Binding an ArsR/SmtB family transcription factor with a nanobody

How does a binder grip a surface where oily helical side chains lie among charged ones? It must shield the nonpolar groups from water without burying charges unpartnered. Here a nanobody faces that problem on an ArsR/SmtB family transcription factor from Hyphomicrobiales.

Target: MANETSPTPKQDVDGAVAIFTALADPARLRLLVHMARGEAAVSDLAVATGGRLTTVSARLRVLLSARLVARRRDGRSVLYRLADAHVLMLVSNALDHARETRRP

Starting nanobody: QVQLVESGGGLVQAGGSLRLSCTASGYIFSDNYMAWYRQAPGKERELVAAIILRTILEYADSVKGRFTISRDNTKNTVSLQMDSLKPEDTAVYYCNAKLLGRDTGDFRDFWGQGTQVTVSS

The two are predicted to dock like this:
């Protein structure tokens, strides 16, 4: 249910576009799907996706810059996770909609 | 505030079936990670089955084709149908939920108290 209080600020539109731009890549989307299982180190994500450490790190940096993931230090390891429930819902809704559009 | 309560465990003969249920009280979105884990005596807790992003299902290799995870959002429950049970399935089974905060990075990991499953030969 939408409240009409003011026009959408340009900063909000630009921010949303940055989010969608970061999501417009199959490899980055697969990383987000994997992190729906919980926190993961770069090495865990590399094994899970079959990617090289440097490539996975670069993808995570893009997701981090778009605030789709967050990271924390756990001893000598850095763990990545989905930023919050909004990201979880965004990814889930996109996958569900795509599935619906493939029906015969 | 989230509490997870498992039920449905018990004693069953090899080849038999059991259905475990996990009912959640509190906020659990259908998109949140929900899973069943098990722990046999002297072993580490292991993943059995999970529901990820509402529709993605994951199973341990040892239970594929025998176990089915499902979710009923109207009852706020996650179930594990266990068919063709083997003695090695004997364990305490735990329900798990992983929740993320709406606007913060809060991450909460919730576990039930467990329900015993014993499969006799």
């Amino acid at each position: 249910m939408a409240n009409e209080t003011s026009p959408t600020p340009k900063q909000d539109v630009d921010g949303a576009v940055a989010i969608f731009t970061a999501l417009a890549d199959p490899a980055r989307l697969r990383l987000l799907v994997h992190m729906a299982r919980g926190e993961a180190a770069v090495s865990d994500l590399a094994v899970a996706t079959g990617g090289r450490l440097t490539t996975v790190s670069a993808r995570l940096r893009v997701l981090l810059s778009a605030r789709l993931v967050a990271r924390r230090r756990d001893g000598r390891s850095v763990l990545y996770r989905l930023a919050d429930a909004h990201v979880l819902m965004l990814v889930s809704n996109a996958l569900d909609h795509a599935r619906e559009t493939r029906r015969p | 505030q989230v509490q997870l309560v498992e039920s449905g465990g018990g004693l069953v003969q090899a080849g038999g079936s059991l259905r475990l249920s996990c009912t959640a009280s509190g906020y659990i979105f259908s998109d949140n990670y929900m899973a069943w884990y098990r722990q046999a005596p002297g072993k580490e807790r292991e993943l059995v089955a999970a529901i990820i992003l509402r529709t993605i299902l994951e199973y341990a290799d040892s239970v594929k084709g025998r176990f089915t995870i499902s979710r009923d959002n109207t009852k706020n429950t996650v179930s594990l149908q266990m068919d063709s049970l083997k003695p090695e399935d004997t364990a305490v089974y735990y329900c798990n939920a992983k929740l993320l905060g709406r606007d913060t990075g809060d991450f909460r990991d919730f576990w039930g108290q467990g329900t015993q499953v014993t499969v006799s030969s």

Every structure and binding effect described here is computed, not measured. Numbering is sequential along each chain, with no antibody scheme. Swaps are always in the binder, and each mutant is made from and compared with the working design, the best so far.

Q: Does swapping Arg102 to Ala, Asp103 to Arg and Thr104 to Lys leave less affinity?

A: No, predicted affinity is about the same, and the starting design stays. In CDR3, Ala102 gives up packing and a backbone hydrogen bond with target His86, Arg103 only grazes the target, and Lys104 nears the like-charged target Arg67. The contacts do not explain why this costs so little.

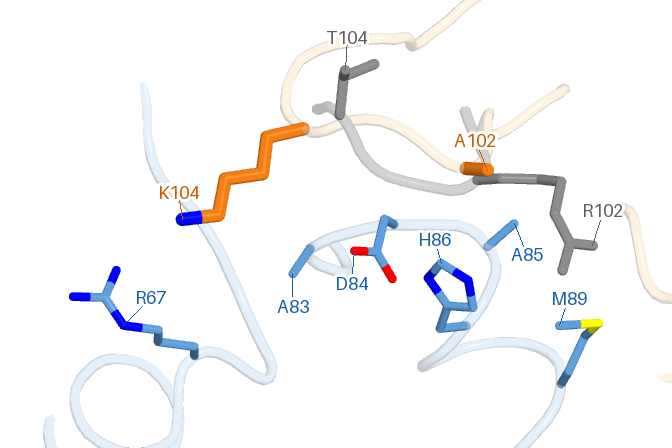
Arg102 to Ala and Thr104 to Lys near target Arg67 and His86, with old side chains gray, new ones orange and target residues blue. Here and below, any dashes link polar atoms that lie close in one sampled model; a bond that most other predictions lack is treated as absent in the text.

Q: What's the verdict on Tyr33 to Arg, Leu53 to Glu, Glu58 to Met and Asp103 to Tyr?

A: Unfavorable, with far weaker predicted binding. No reliable pose emerges. Tyr33 and Glu58 had met target Arg37 through packing and a salt bridge, while Leu53 touched target Val33, Ala36 and Leu88. Repelling that arginine and placing a charge on the oily patch could both hurt.

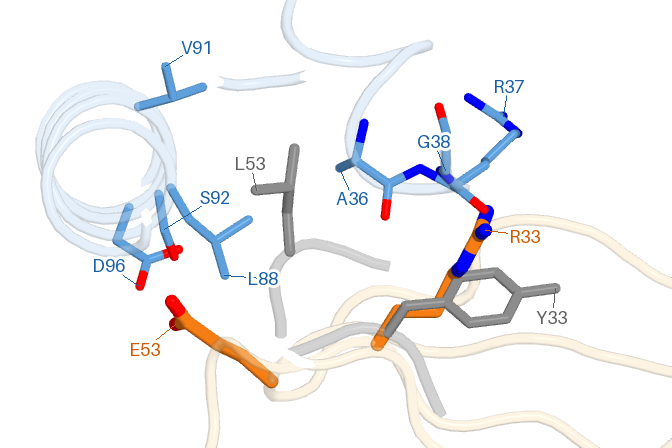
Leu53 to Glu and Tyr33 to Arg, overlaid on the earlier pose near target Arg37 and Leu88.

Q: What's the binding verdict on Asp31 to Gly, Thr55 to Met and Arg102 to Thr?

A: Unfavorable: weaker modelled binding. The original residues hydrogen-bond to target Ser92, Arg99 and His86, respectively. Disturbing those bonds may matter, but the mutant's placement is uncertain.

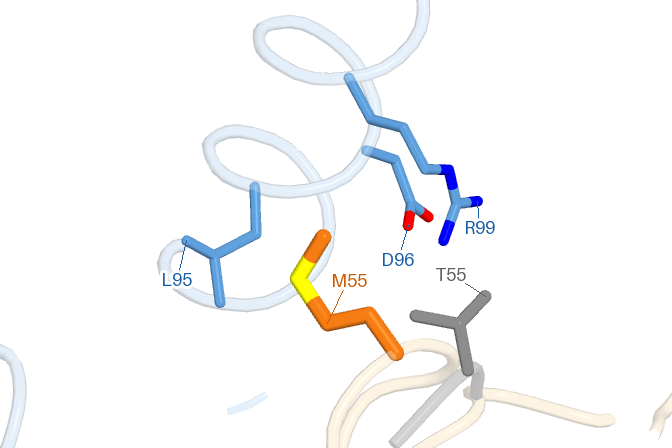
Thr55 to Met near target Asp96 and Arg99.

Q: Does swapping Asn32 to Phe, Thr55 to Tyr, Leu100 to Ile and Asp106 to Tyr reduce binding?

A: No, it increases predicted binding, and all four swaps enter the working design. Asn32 and Asp106 hardly reached the target. Now Phe32 rests on target Leu88, Met89 and Ser92, and Tyr106 lies against target Glu39, Arg72 and Arg81. Tyr55 packs against target Arg99 without threonine's hydrogen bond, and Ile100 adds target Leu88. Binder Phe107 also gains contacts, while binder Asp31 loses its own. Broader coverage by rings plausibly helps, though no single swap can be credited.

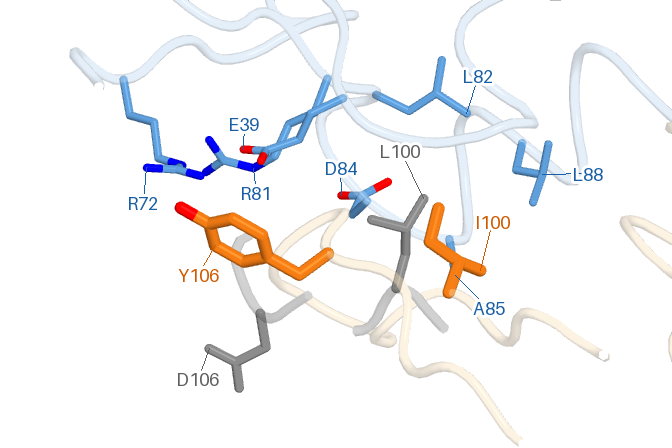
Leu100 to Ile and Asp106 to Tyr near target Glu39, Arg81 and Leu88.

Q: Following Phe32 to Tyr, Gly101 to Glu and Tyr106 to Asn, how does the binder compare?

A: It is predicted to bind worse than the working design. Tyr32 keeps phenylalanine's contacts, but Glu101 loses a backbone hydrogen bond to target Ala85, and Asn106 merely brushes target Arg81. Those losses seem the likelier causes.

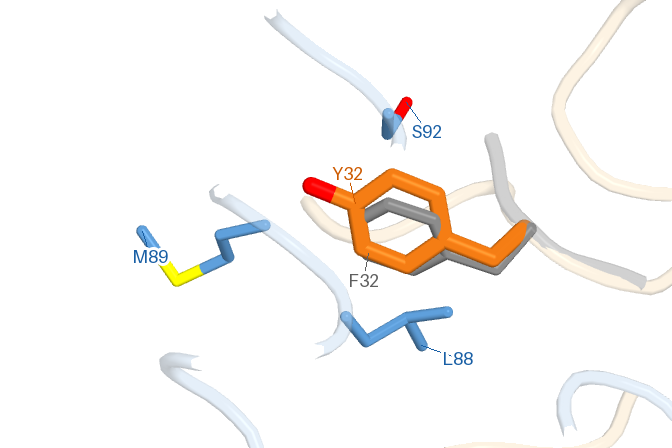
Phe32 to Tyr near target Leu88, Met89 and Ser92.

Q: Does the mutant with Tyr55 to Thr, Tyr106 to Asp and Phe107 to Arg retain less affinity?

A: Yes, far less by prediction, and it has no dependable pose. Three packing rings disappear, including Phe107 from target Ala36, Gly38 and Leu88, a nonpolar patch likely to suit arginine poorly.

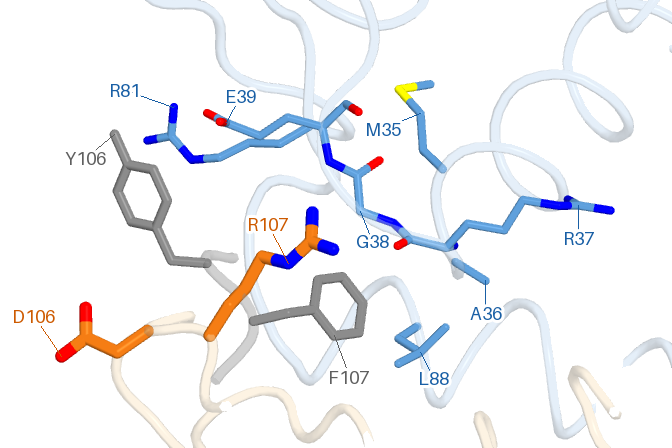
Phe107 to Arg and Tyr106 to Asp, overlaid on the earlier pose near target Ala36 and Arg81.

Q: What's the verdict on Ile52 to Met, Tyr55 to Asn, Asp103 to Gln and Tyr106 to His?

A: Unfavorable, with much weaker computed binding. Ile52, Tyr55 and Tyr106 had leaned on target Arg37, Arg99 and Arg81, respectively. Their replacements may fit these long side chains less well, though the new contacts are uncertain.

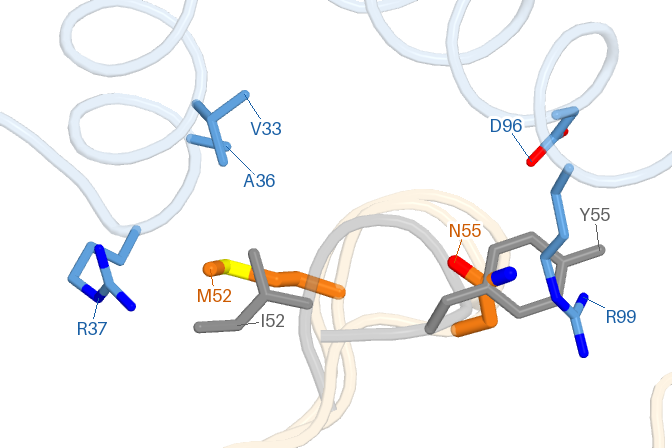
Ile52 to Met and Tyr55 to Asn near target Arg37 and Arg99.

Q: What's the binding verdict on Tyr55 to Thr, Tyr106 to Asp and Phe107 to Tyr?

A: Unfavorable: weaker predicted binding. Asp106 forms a salt bridge with target Arg81, and Tyr107 hydrogen-bonds to the backbone of target Met35 and Leu82, apparently without making up for the lost rings. Still, the otherwise identical Arg107 mutant falls further, suggesting that position 107 prefers a ring to a positive charge.

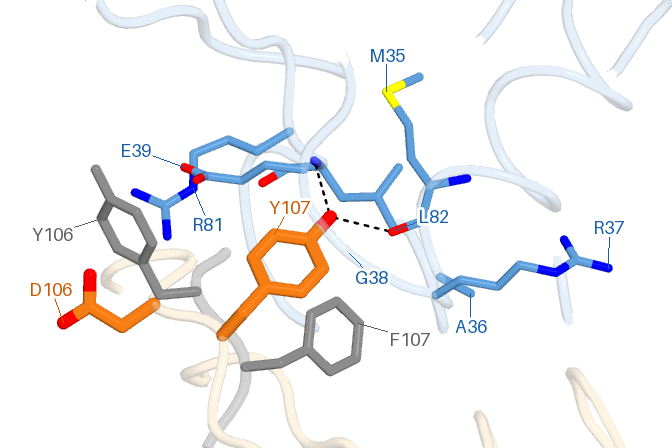
Phe107 to Tyr and Tyr106 to Asp near target Met35, Arg81 and Leu82.

Q: Does swapping Phe29 to Thr, Ser30 to Tyr and Leu99 to Asp reduce binding?

A: No, it increases modelled binding, and all three swaps join the working design. Ser30 had no lasting contact, whereas Tyr30 settles against target Ala85 and Met89. Covering that nonpolar surface may outweigh small packing losses at binder Ile100 and Phe107. Positions 29 and 99 make no stable contact before or after, but could contribute through loop shape.

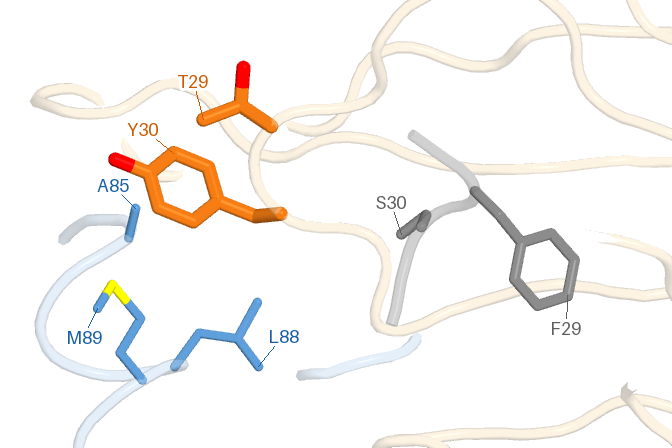
Ser30 to Tyr and Phe29 to Thr near target Ala85 and Met89, with the old binder overlaid on the new pose.

Q: Following Phe32 to Tyr, Leu53 to Ile, Glu58 to Ile and Gly101 to Ser, how does the binder compare?

A: It is predicted to bind far worse, with no trustworthy pose. Ile58 cannot keep the salt bridge to target Arg37, and isoleucine's different branching at 53 may spoil the fit against target Val33 and Ala36.

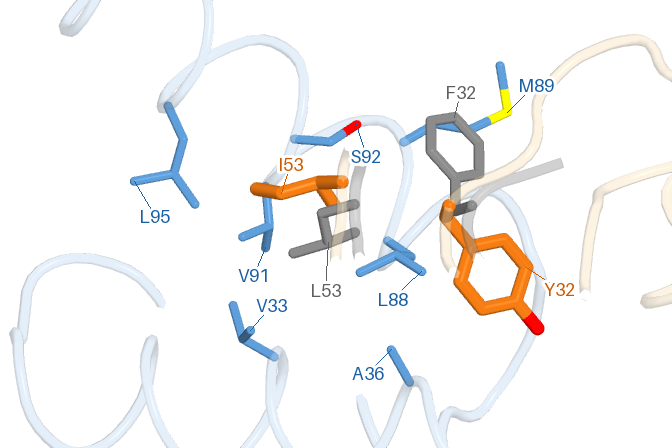
Leu53 to Ile and Phe32 to Tyr near target Val33, Ala36 and Leu88.

Q: Does the mutant with Asp103 to Tyr, Thr104 to Arg and Gly105 to Ala retain less affinity?

A: Yes, its computed affinity is far lower. Thr104 and Gly105 had made backbone hydrogen bonds with target Arg81 and Ala83. Glycine permits bends that other residues resist, so the loop may be distorted, although the pose is unresolved.

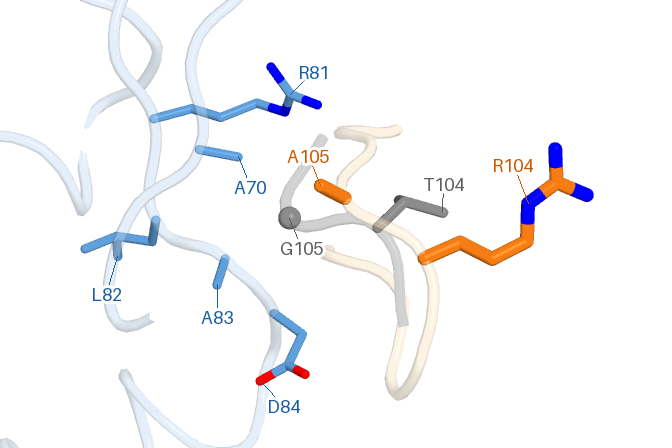
Thr104 to Arg and Gly105 to Ala near target Arg81 and Ala83.

Q: What's the verdict on Tyr30 to Asn, Ile52 to Leu, Lys98 to Phe and Arg102 to Tyr?

A: Unfavorable, with far weaker binding expected and no clear placement. The swaps remove the ring from target Ala85 and Met89 and alter residues that lay against target Arg37 and His86. Any of these could contribute.

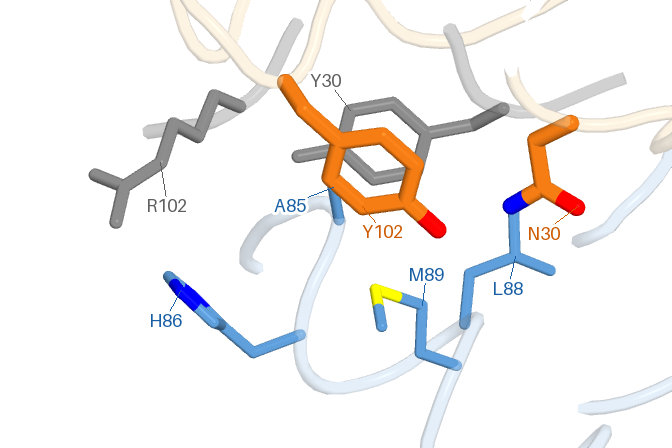
Arg102 to Tyr and Tyr30 to Asn, overlaid on the earlier pose near target His86 and Met89.

Q: What's the binding verdict on Tyr55 to Glu, Tyr106 to Val and Phe107 to Tyr?

A: Unfavorable: much weaker predicted binding. Glu55 gains a salt bridge with target Arg99, and Tyr107 hydrogen-bonds to the target backbone. However, Val106 loses steady contact, and binder Phe32, Ile52 and Leu53 shed some packing. Again, new polar bonds seem a poor trade for coverage.

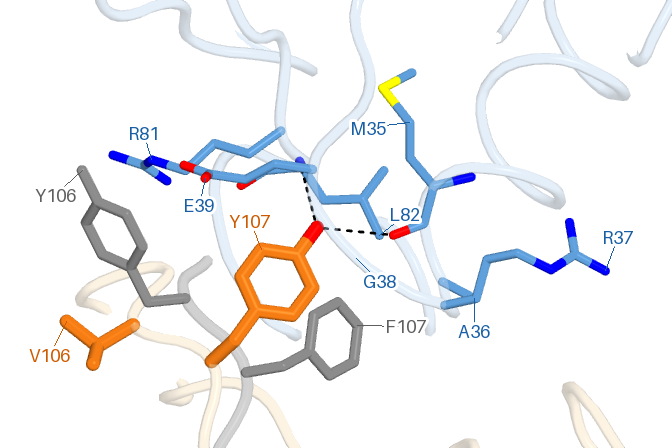
Phe107 to Tyr and Tyr106 to Val near target Met35, Glu39 and Arg81.

Q: Does swapping Tyr55 to Ala, Lys98 to Leu, Ile100 to Thr and Tyr106 to Ile reduce binding?

A: Yes, predicted binding falls sharply, and the pose is unreliable. Two contacting tyrosines go, and small, polar threonine probably covers target Leu82, Ala85 and Leu88 less well than Ile100.

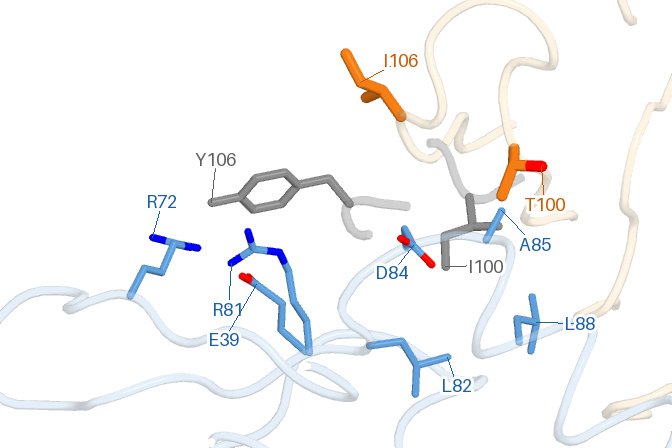
Ile100 to Thr and Tyr106 to Ile, overlaid on the earlier pose near target Arg81 and Leu82.

Q: Following Phe32 to Ile, Tyr55 to Ala and Gly105 to His, how does the binder compare?

A: Its modelled binding is far worse, with no settled pose. Removing the rings from target Leu88 and Arg99 may hurt, as may adding bulk beside target Ala83.

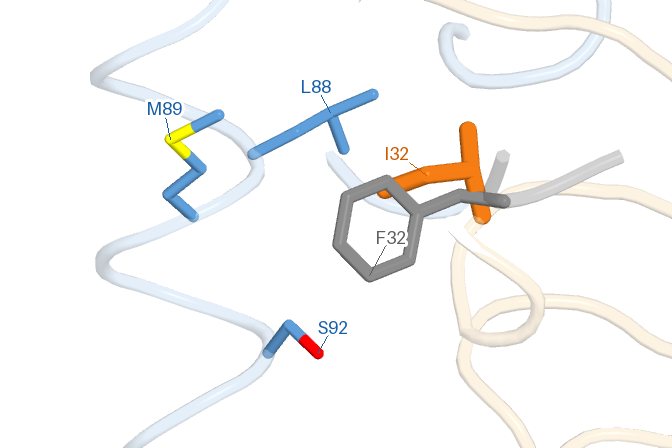
Phe32 to Ile near target Leu88, Met89 and Ser92.

Q: Does the mutant with Tyr30 to Ser, Tyr55 to Thr and Phe107 to Met retain less affinity?

A: Yes, it is predicted to retain far less. Ser30 lets go of target Ala85 and Met89, and binder Arg102 loses its packing against target His86. Thr55 and Met107 keep their predecessors' partners, though perhaps over less area.

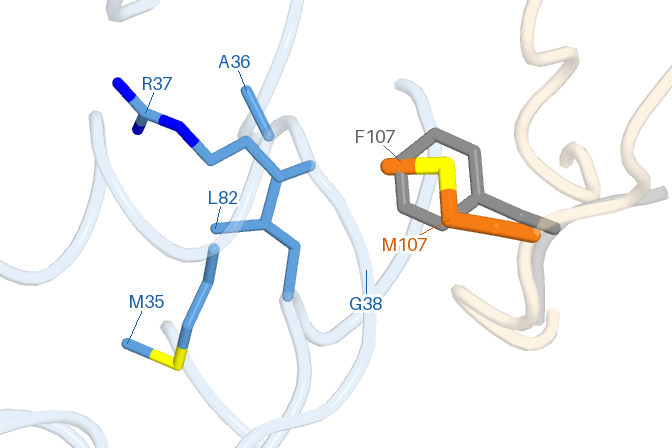
Phe107 to Met near target Ala36 and Gly38.

Q: What's the verdict on Tyr55 to Thr, Tyr106 to Asp and Phe107 to Arg in the current working design?

A: Unfavorable, with far weaker computed binding and again no credible pose. Having Tyr30 apparently cannot offset losing the rings on target Arg99, Arg81 and Ala36.

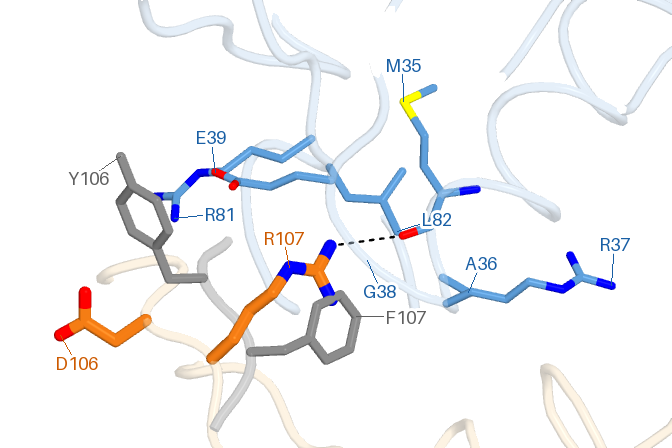
Phe107 to Arg and Tyr106 to Asp near target Ala36, Glu39 and Arg81.

Q: What's the binding verdict on Phe32 to Met, Arg102 to Pro and Gly105 to Thr?

A: Unfavorable: far weaker predicted binding. Arg102 and Gly105 had bonded backbone to backbone with target Ala85 and Ala83. Proline lacks an amide hydrogen and threonine restricts bending, so both links may suffer, though the new arrangement is uncertain.

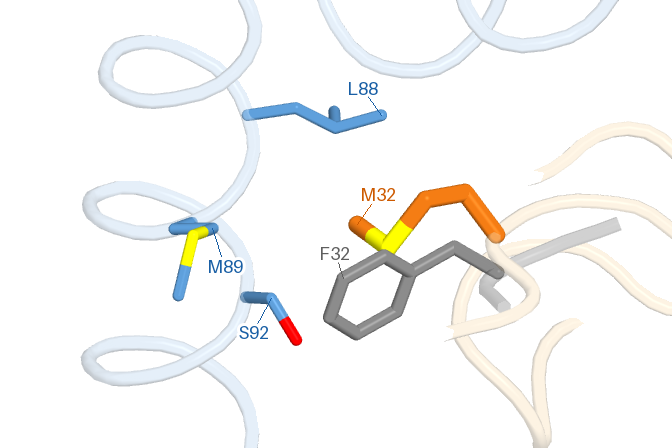
Phe32 to Met near target Leu88, Met89 and Ser92.

The best design overall carries Thr29, Tyr30, Phe32, Tyr55, Asp99, Ile100 and Tyr106. It is predicted to bind far better than the start, with moderate confidence in its interface.

Final nanobody: QVQLVESGGGLVQAGGSLRLSCTASGYITYDFYMAWYRQAPGKERELVAAIILRYILEYADSVKGRFTISRDNTKNTVSLQMDSLKPEDTAVYYCNAKDIGRDTGYFRDFWGQGTQVTVSS

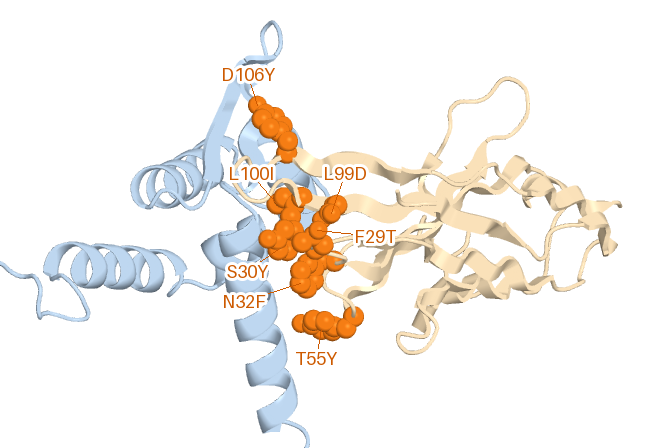
The final complex, with the target pale blue, the binder pale orange and side chains that differ from the start as orange spheres.

The predictions favor broad aromatic coverage: binder Tyr30 and Phe32 on the target helix from Ala85 to Ser92, Tyr55 on target Arg99, Tyr106 across target Glu39, Arg72 and Arg81, and Phe107 on target Ala36 and Gly38. They favor keeping aliphatic side chains at binder positions 52, 53 and 100, with Tyr33 and acidic Glu58 beside target Arg37. Binder residues 102 to 105, including the flexible glycine, supply backbone hydrogen bonds.

Because the swaps come in groups, these preferences are mostly inferred. The predictions argue against trading rings for salt bridges, putting charges on the nonpolar patches, and crowding or stiffening CDR3 at binder Gly105.